Engineer: The target is a helix-turn-helix transcriptional regulator from Erysipelotrichaceae: MTTGQRLRDTRLKREKTLDEVAHAIGVTATSISKYESDRIKNIPQDKLQAISEFLDVSVSYLLGLDDPINASPIVLSIDEQLLIEEYRKLSELNKETIKILCERLVEVESVKDKIVQLHL

The starting binder is a nanobody, numbered sequentially: QVKLQQSGGGLVQPGGSLRLSCAASESISSDSVMGWYRQAPGNQRELVATIDSSGSPYYADSVKGRFTISRDNAKNTVYLQMNNLEPGDTAVYYCNLVDDPSDDYIDNYWGQGTQVTVSS

Co-folded model of the target and the binder:
């Protein structure tokens, strides 16, 4: 996830509008929209700090330097987060292909057969 | 390029009042936000109050009920009335202007800073 995606996700989880966040950090609603859509990728540190305080979330989370805030007890590493972000961009057909490949690879590791796999 | 000229500030006893002002050197778009941040020695700069072009204010919890922000759009000037000042309000106060005149850029301007000292 990008910083803008984390900002949008957090804002929606806290049930805040673009205007409410903008007001609380001293920018326009249009500015928040540009941050959330990654149109403007660099959020000034003073504004990030204000966002963190208003939405009750760490600056390190917003920047992607922390574990993702998750209702589930599952903790994802950085590599796992990046993999999930790429997975989310896939078509439904390609998502199913990835799921099938993961199941097959887990089966191979469980029986400790050859790790070289002919696929698909 | 917009310049922000601050005035006001100074030394005051606890319980006293001060008024800060900040004038922009040029006309500002109708979609702009002005505000005040403050920074005590050794601390990060923190938001104090903001006001949008319609006159809708936002206050940090620490100053709510004691500080009043106002704006004169004809003069491109923002004011901060600080009442019932406490030693914890001692900081350098910075004026901030965020203006969003184009799709590719967010203008973020800071004033030179004004010292406010509340001596016990």
């Amino acid at each position: 996830m990008t910083t803008g995606q984390r900002l949008r996700d957090t804002r929606l989880k806290r049930e805040k509008t673009l205007d409410e966040v903008a007001h609380a950090i001293g920018v326009t609603a249009t500015s928040i929209s540009k941050y959330e859509s990654d149109r403007i990728k660099n959020i000034p540190q003073d504004k990030l700090q204000a966002i963190s305080e208003f939405l009750d979330v760490s600056v390190s989370y917003l920047l992607g330097l922390d574990d993702p805030i998750n209702a589930s007890p599952i903790v994802l590493s950085i590599d796992e987060q990046l993999l999930i972000e790429e997975y989310r961009k896939l078509s439904e057909l390609n998502k199913e292909t990835i799921k099938i490949l993961c199941e097959r690879l887990v089966e191979v590791e469980s029986v400790k057969d050859k790790i070289v796999q002919l696929h698909l | 390029q917009v310049k922000l000229q601050q005035s006001g500030g100074g030394l005051v006893q606890p319980g006293g009042s001060l008024r800060l002002s900040c004038a922009a050197s040029e006309s500002i778009s109708s979609d702009s936000v002005m505000g005040w941040y403050r920074q005590a020695p050794g601390n990060q700069r923190e938001l104090v109050a903001t006001i949008d072009s319609s006159g809708s204010p936002y206050y940090a919890d620490s100053v709510k009920g004691r500080f009043t922000i106002s704006r004169d759009n004809a003069k491109n000037t923002v004011y901060l009335q600080m009442n019932n000042l406490e030693p914890g309000d001692t900081a350098v106060y910075y004026c901030n202007l965020v203006d969003d005149p184009s799709d590719d850029y967010i203008d973020n301007y800071w004033g030179q800073g004004t010292q406010v000292t509340v001596s016990s």

Where does it sit?

Analyst: On the target's helices and loops from His23 to Phe54. The binder's CDR1 and CDR2 meet the His23 end, CDR3 reaches Lys34 and Ile40, and the framework covers Asp46 and Lys47. Every structure and outcome here is computed, not measured. Each design carries swaps in the binder and is compared with the parent, the best so far.

Engineer: CDR2's Asp52 grazes target His23. What would you expect from Asp52His?

Analyst: Weaker binding, likely. No reliable pose emerges, and so light a contact doesn't explain why.

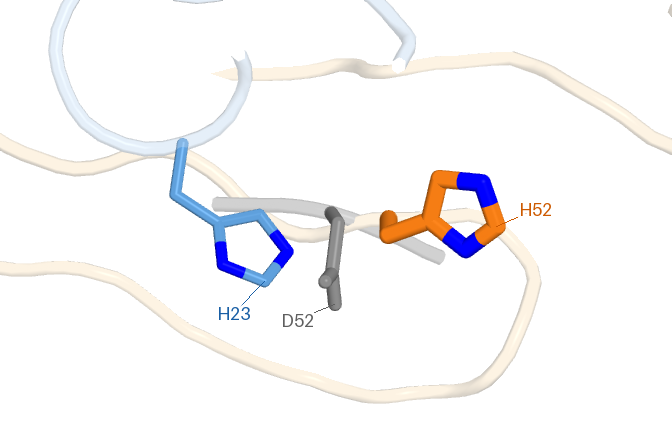
Asp52His beside target His23, with the old side chain gray, the new orange and the target blue. In every panel, a dashed line is a polar contact in that particular model; the description keeps to bonds found in a majority of the models.

Engineer: Ser56 in CDR2 hydrogen-bonds through its backbone to target His23, and CDR3's Asp103 brushes target Lys34 and Arg39. Is Ser56Gln with Asp103Glu an improvement?

Analyst: No, it's predicted to be on par, so the parent stays. Glu103 forms a salt bridge with Arg39, but Gln56 loses the hydrogen bond and binder Tyr58 leaves target Phe54. Gain and loss may cancel.

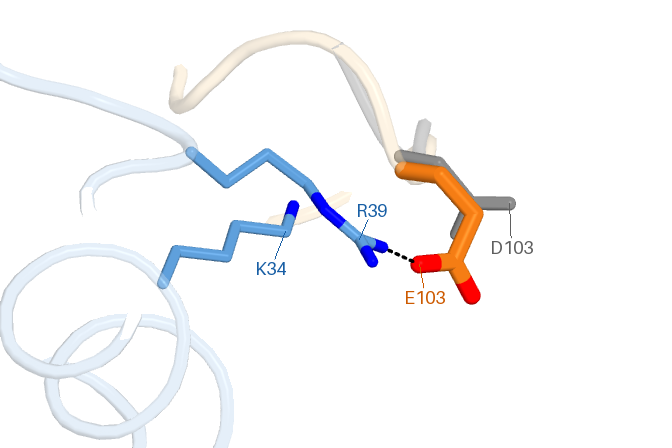
Asp103Glu with target Lys34 and Arg39.

Engineer: CDR1's Val33 rests on the target's Gly26, Val27 and Thr28. Does Val33Lys hurt?

Analyst: Yes, it's predicted to hurt, and the pose becomes uncertain. A long, charged side chain may not fit against that loop.

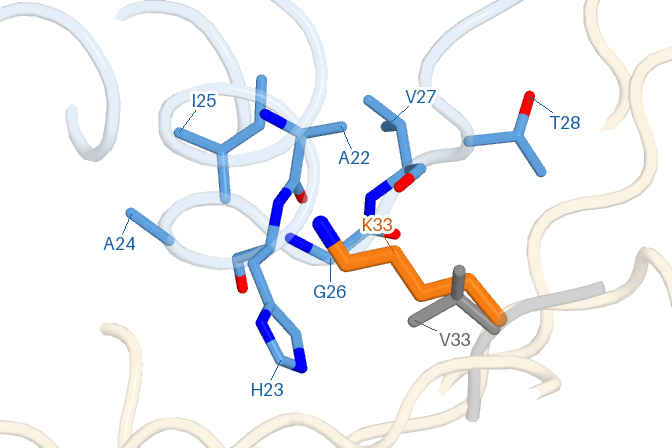
Val33Lys, overlaid on the parent's pose, by target Gly26 to Thr28.

Engineer: CDR1's Ser32 has no steady contact. CDR3's Asp100 hydrogen-bonds to target Thr28 and Ser31, touches Thr30 and pairs with Lys34. How do you rate Ser32Asn with Asp100Ser?

Analyst: Negative for predicted affinity, with no dependable pose. Serine cannot keep the salt bridge, though Asn32 may share the blame.

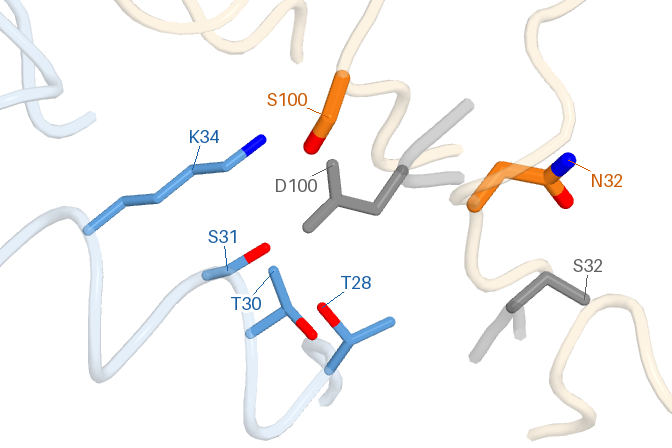
Asp100Ser and Ser32Asn with target Thr28, Thr30, Ser31 and Lys34.

Engineer: Asp104 and Tyr105 in CDR3 only skim target Lys34 and Ile40. What about Asp104Tyr with Tyr105Glu?

Analyst: Expect stronger binding, probably, making this the parent. Tyr104 lies against target Arg39, and Glu105's backbone hydrogen-bonds to Lys34. Binder Asp100 trades its bond to target Ser31's backbone for packing. Aromatic rings suit arginine's flat end, but either swap could be responsible.

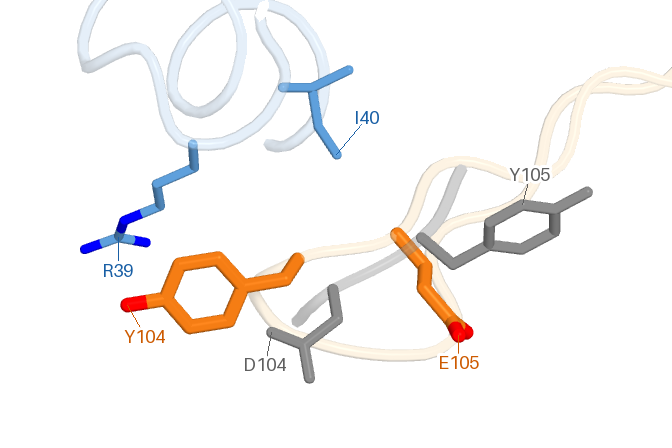
Asp104Tyr and Tyr105Glu with target Arg39 and Ile40.

Engineer: CDR2's Tyr58 covers target His23 and Ala24, and CDR3's Val98 touches target Val27. Is Tyr58Ala with Val98Ile better?

Analyst: No, it's a large predicted step backward, without a trustworthy pose. Losing the ring plausibly uncovers the helix, and isoleucine may add crowding.

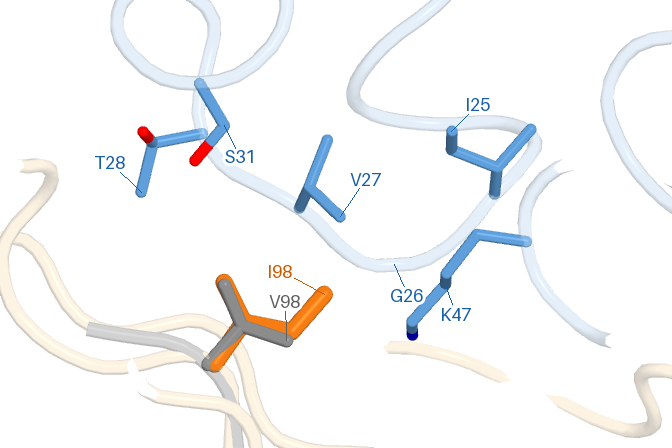
Val98Ile, overlaid on the parent's pose, near target Val27 and Lys47.

Engineer: CDR1's Met34 makes no steady contact, and Asp103 still brushes target Lys34 and Arg39. Does Met34Arg with Asp103Glu hurt?

Analyst: No, it helps greatly in the predictions and becomes the parent. Glu103 packs against Arg39 and forms the salt bridge, presumably through its longer reach, while binder Pro57 gains a backbone hydrogen bond to target His23. Arg34 has no steady contact, but could act indirectly.

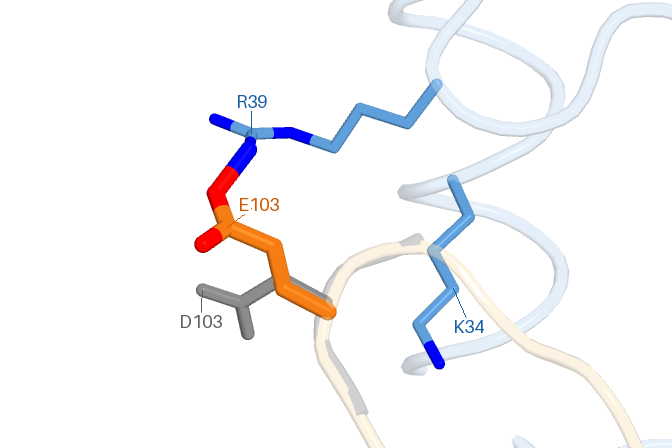
Asp103Glu with target Lys34 and Arg39.

Engineer: Asp52 now lies against target His23, and CDR3's Asn96 hydrogen-bonds to target Lys47. Your rating for Asp52Leu with Asn96Asp?

Analyst: Strongly negative, most likely. Leu52 still touches His23 and Asp96 makes a salt bridge with Lys47, but binder Tyr37 and Tyr58 lose target Asp46 and Phe54, respectively. A new charge pair guarantees nothing, perhaps because burying charge is costly.

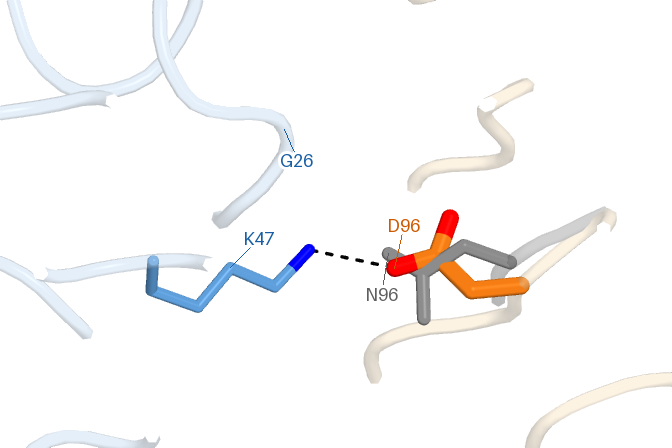
Asn96Asp with target Gly26 and Lys47.

Engineer: CDR2's Thr50 hydrogen-bonds to target His23's backbone and touches Gly26, while Tyr58 covers target His23, Ala24 and Phe54. What should I expect from Thr50Asn with Tyr58Ser?

Analyst: Expect much weaker binding, with no settled pose. Serine cannot replace the ring, and asparagine may misplace the hydrogen bond.

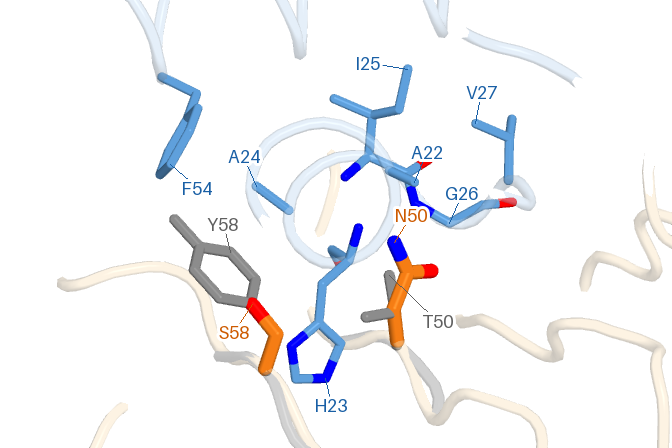
Thr50Asn and Tyr58Ser, overlaid on the parent's pose, near target His23, Ala24, Gly26 and Phe54.

Engineer: Take Thr50 again, plus Asp100 with its bonds to target Thr28, Ser31 and Lys34. Is Thr50Ser with Asp100Glu an improvement?

Analyst: No, it's predicted to be far worse, and its placement is unclear. Hydroxyl and charge both survive, so exact shape probably matters at one position or both.

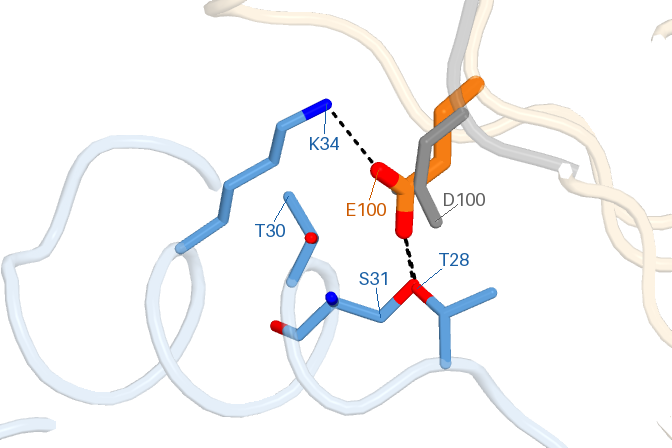
Asp100Glu with target Thr28, Thr30, Ser31 and Lys34.

Engineer: In this parent, where Asp52 packs against target His23, does Asp52His hurt?

Analyst: Yes, predicted binding suffers badly. His52 hardly reaches His23. The small acid may suit that neighbor better than a ring does.

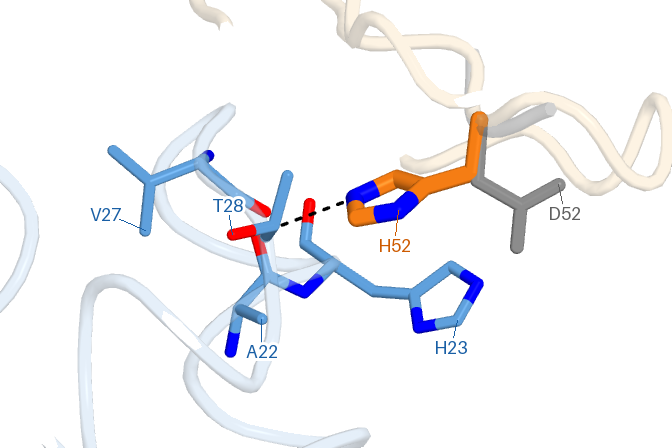
Asp52His near target Ala22, His23, Val27 and Thr28.

Engineer: How do you rate Tyr58Pro with Asp100Asn, changing the ring over target His23 and the partner of target Lys34?

Analyst: Very negative in the prediction, with no credible pose. Proline may distort the strand and asparagine lacks the charge, so either could do it.

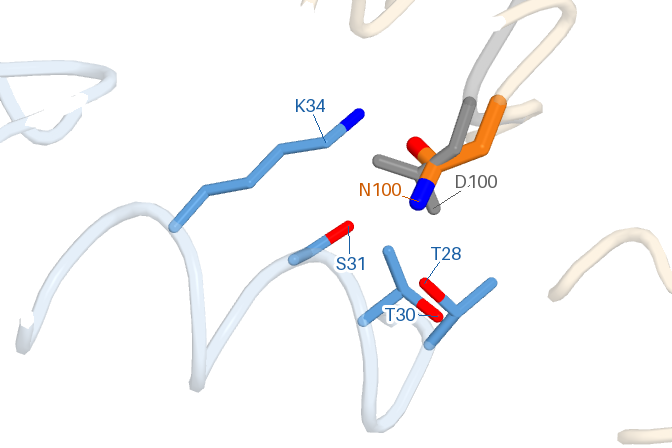
Asp100Asn, overlaid on the parent's pose, with target Thr28, Thr30, Ser31 and Lys34.

Engineer: Val33 sits on the target's Gly26 loop, and CDR3's Ile106 nestles among target Ser31, Lys34, Tyr35 and Ile40. What would Val33Phe with Ile106Leu do?

Analyst: Expect far weaker binding and an unresolved pose. Phenylalanine may be too bulky, and leucine's different branching may fit poorly.

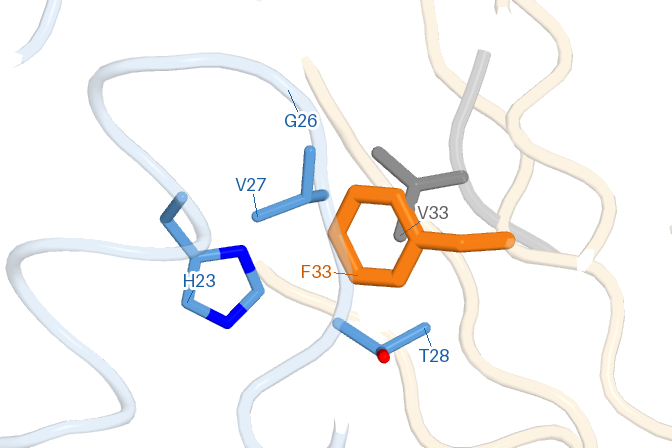
Val33Phe near target His23 and Gly26 to Thr28.

Engineer: Does Val33Gln with Asn96Phe improve on those contacts with the target's Gly26 loop and Lys47?

Analyst: No, it's a big computed setback, leaving the pose in doubt. Both add bulk, and phenylalanine cannot keep the hydrogen bond to Lys47.

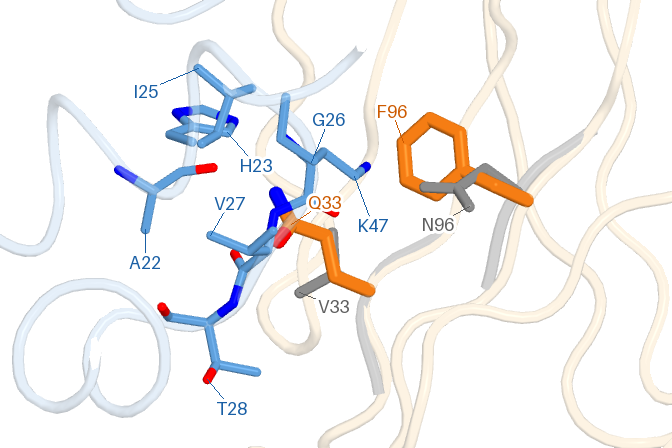
Val33Gln and Asn96Phe, overlaid on the parent's pose, near target Gly26 to Thr28 and Lys47.

Engineer: Val98 touches target Val27, and CDR3's Ser102 bonds through its backbone to target Lys34. Does Val98Leu with Ser102Tyr hurt?

Analyst: Yes, severely, by prediction, and no clear pose remains. Either larger side chain might displace CDR3.

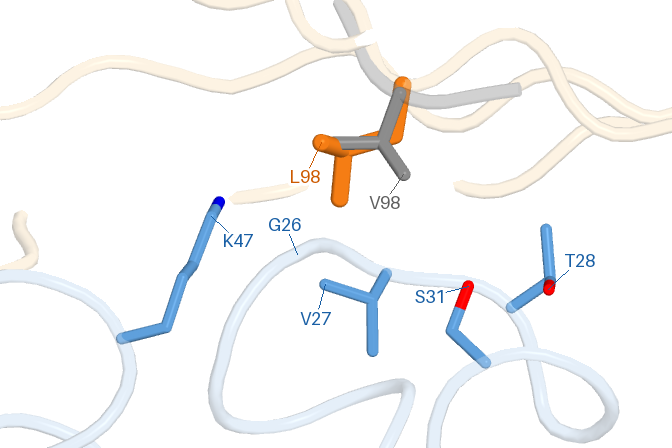
Val98Leu, overlaid on the parent's pose, near target Val27 and Lys47.

Engineer: Ser56 only grazes target His23 in this parent. How do you rate Ser56Thr?

Analyst: Negative, most likely. Thr56 packs against His23, so the contacts don't account for the drop.

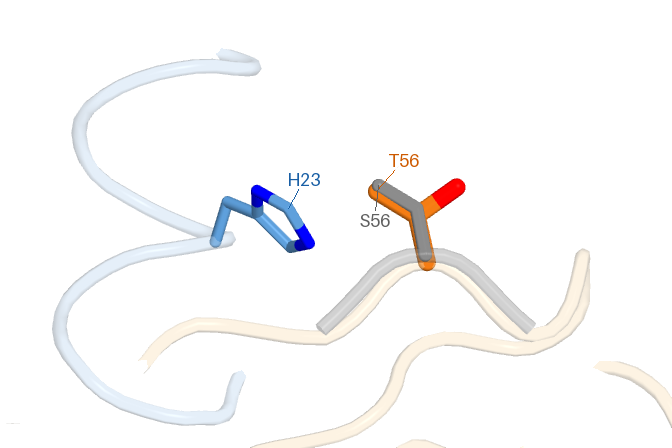
Ser56Thr beside target His23.

Engineer: With Val33 on the target's Gly26 loop and Glu103 paired with target Arg39, what about Val33Phe with Glu103Asp?

Analyst: Expect much weaker binding, with no firm pose. The ring may crowd the loop, and the shorter acid may fall short of Arg39.

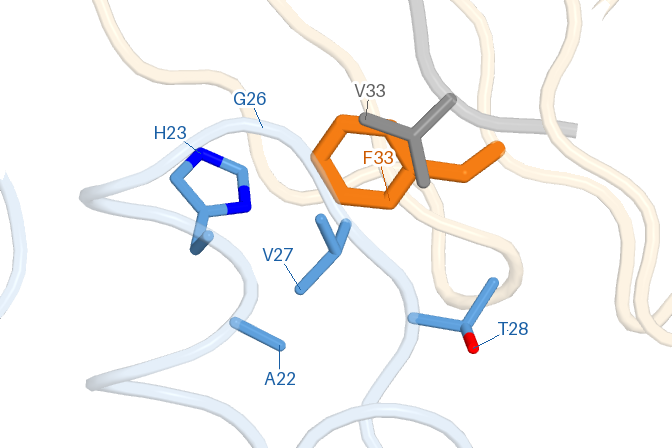
Val33Phe near target His23 and Gly26 to Thr28.

Engineer: Is Val33Ala an improvement, where valine touches target Gly26, Val27 and Thr28?

Analyst: Yes, a predicted improvement, and the new parent. Ala33 keeps Gly26 and Val27, and binder Thr50 gains target Ile25. Binder Tyr37 loses its hydrogen bond to target Lys47, and Asp100 stops packing against Thr28. Less bulk may let the loop settle closer, consistent with every larger residue tried here faring worse.

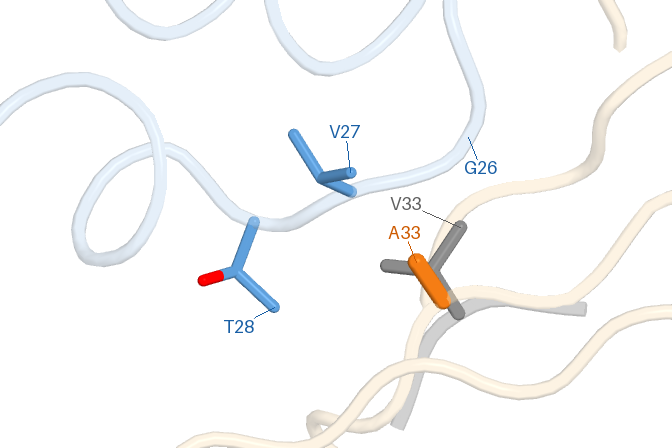
Val33Ala with target Gly26, Val27 and Thr28.

Engineer: Val98 still touches target Val27. Does Val98Ile alone hurt?

Analyst: Yes, it's expected to weaken binding. Ile98 keeps Val27 and adds target Lys47, and binder Tyr37 regains its bond to that lysine, but binder Leu47 loses target Ile25. The extra carbon may nudge the surfaces out of register.

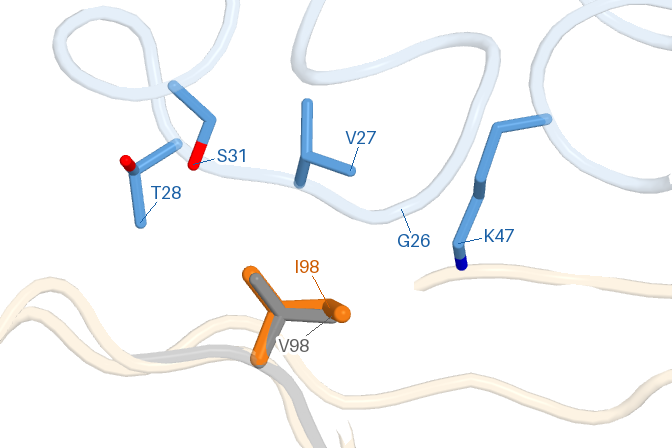
Val98Ile near target Val27 and Lys47, with the parent overlaid on the new pose.

Engineer: Which design comes out best?

Analyst: The one carrying Val33Ala, Met34Arg, Asp103Glu, Asp104Tyr and Tyr105Glu. It has a confident modelled interface and is predicted to bind far better than the start: QVKLQQSGGGLVQPGGSLRLSCAASESISSDSARGWYRQAPGNQRELVATIDSSGSPYYADSVKGRFTISRDNAKNTVYLQMNNLEPGDTAVYYCNLVDDPSEYEIDNYWGQGTQVTVSS

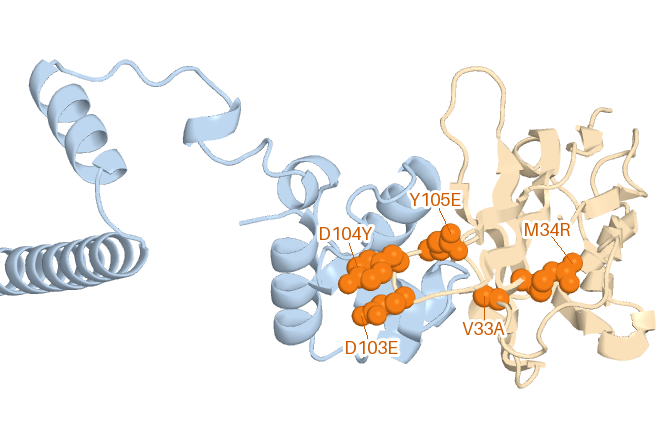
The final complex, target pale blue and binder pale orange, with changed side chains as orange spheres.

Engineer: So what does this target want from a binder?

Analyst: The predictions favor small side chains against its Gly26 loop: alanine at binder position 33 and valine at 98. Around its His23, they favor keeping Thr50, Asp52, Ser56 and the Tyr58 ring. Its Lys34 and Arg39 suit a short acid at 100 and a longer one at 103, alongside Tyr104 and Glu105, with Ile106 filling the neighboring hydrophobic patch. Binder Asn96 supplies a neutral partner for its Lys47, while framework Tyr37, Arg45, Leu47 and Trp110 cover its Ile25 and Asp46.

They argue against extra bulk at 33 or 98, histidine at 52 and threonine at 56. Replacing Thr50, Tyr58, Asn96 or Asp100 also looks risky, though that evidence, like the support for positions 103 to 106, comes only from paired swaps.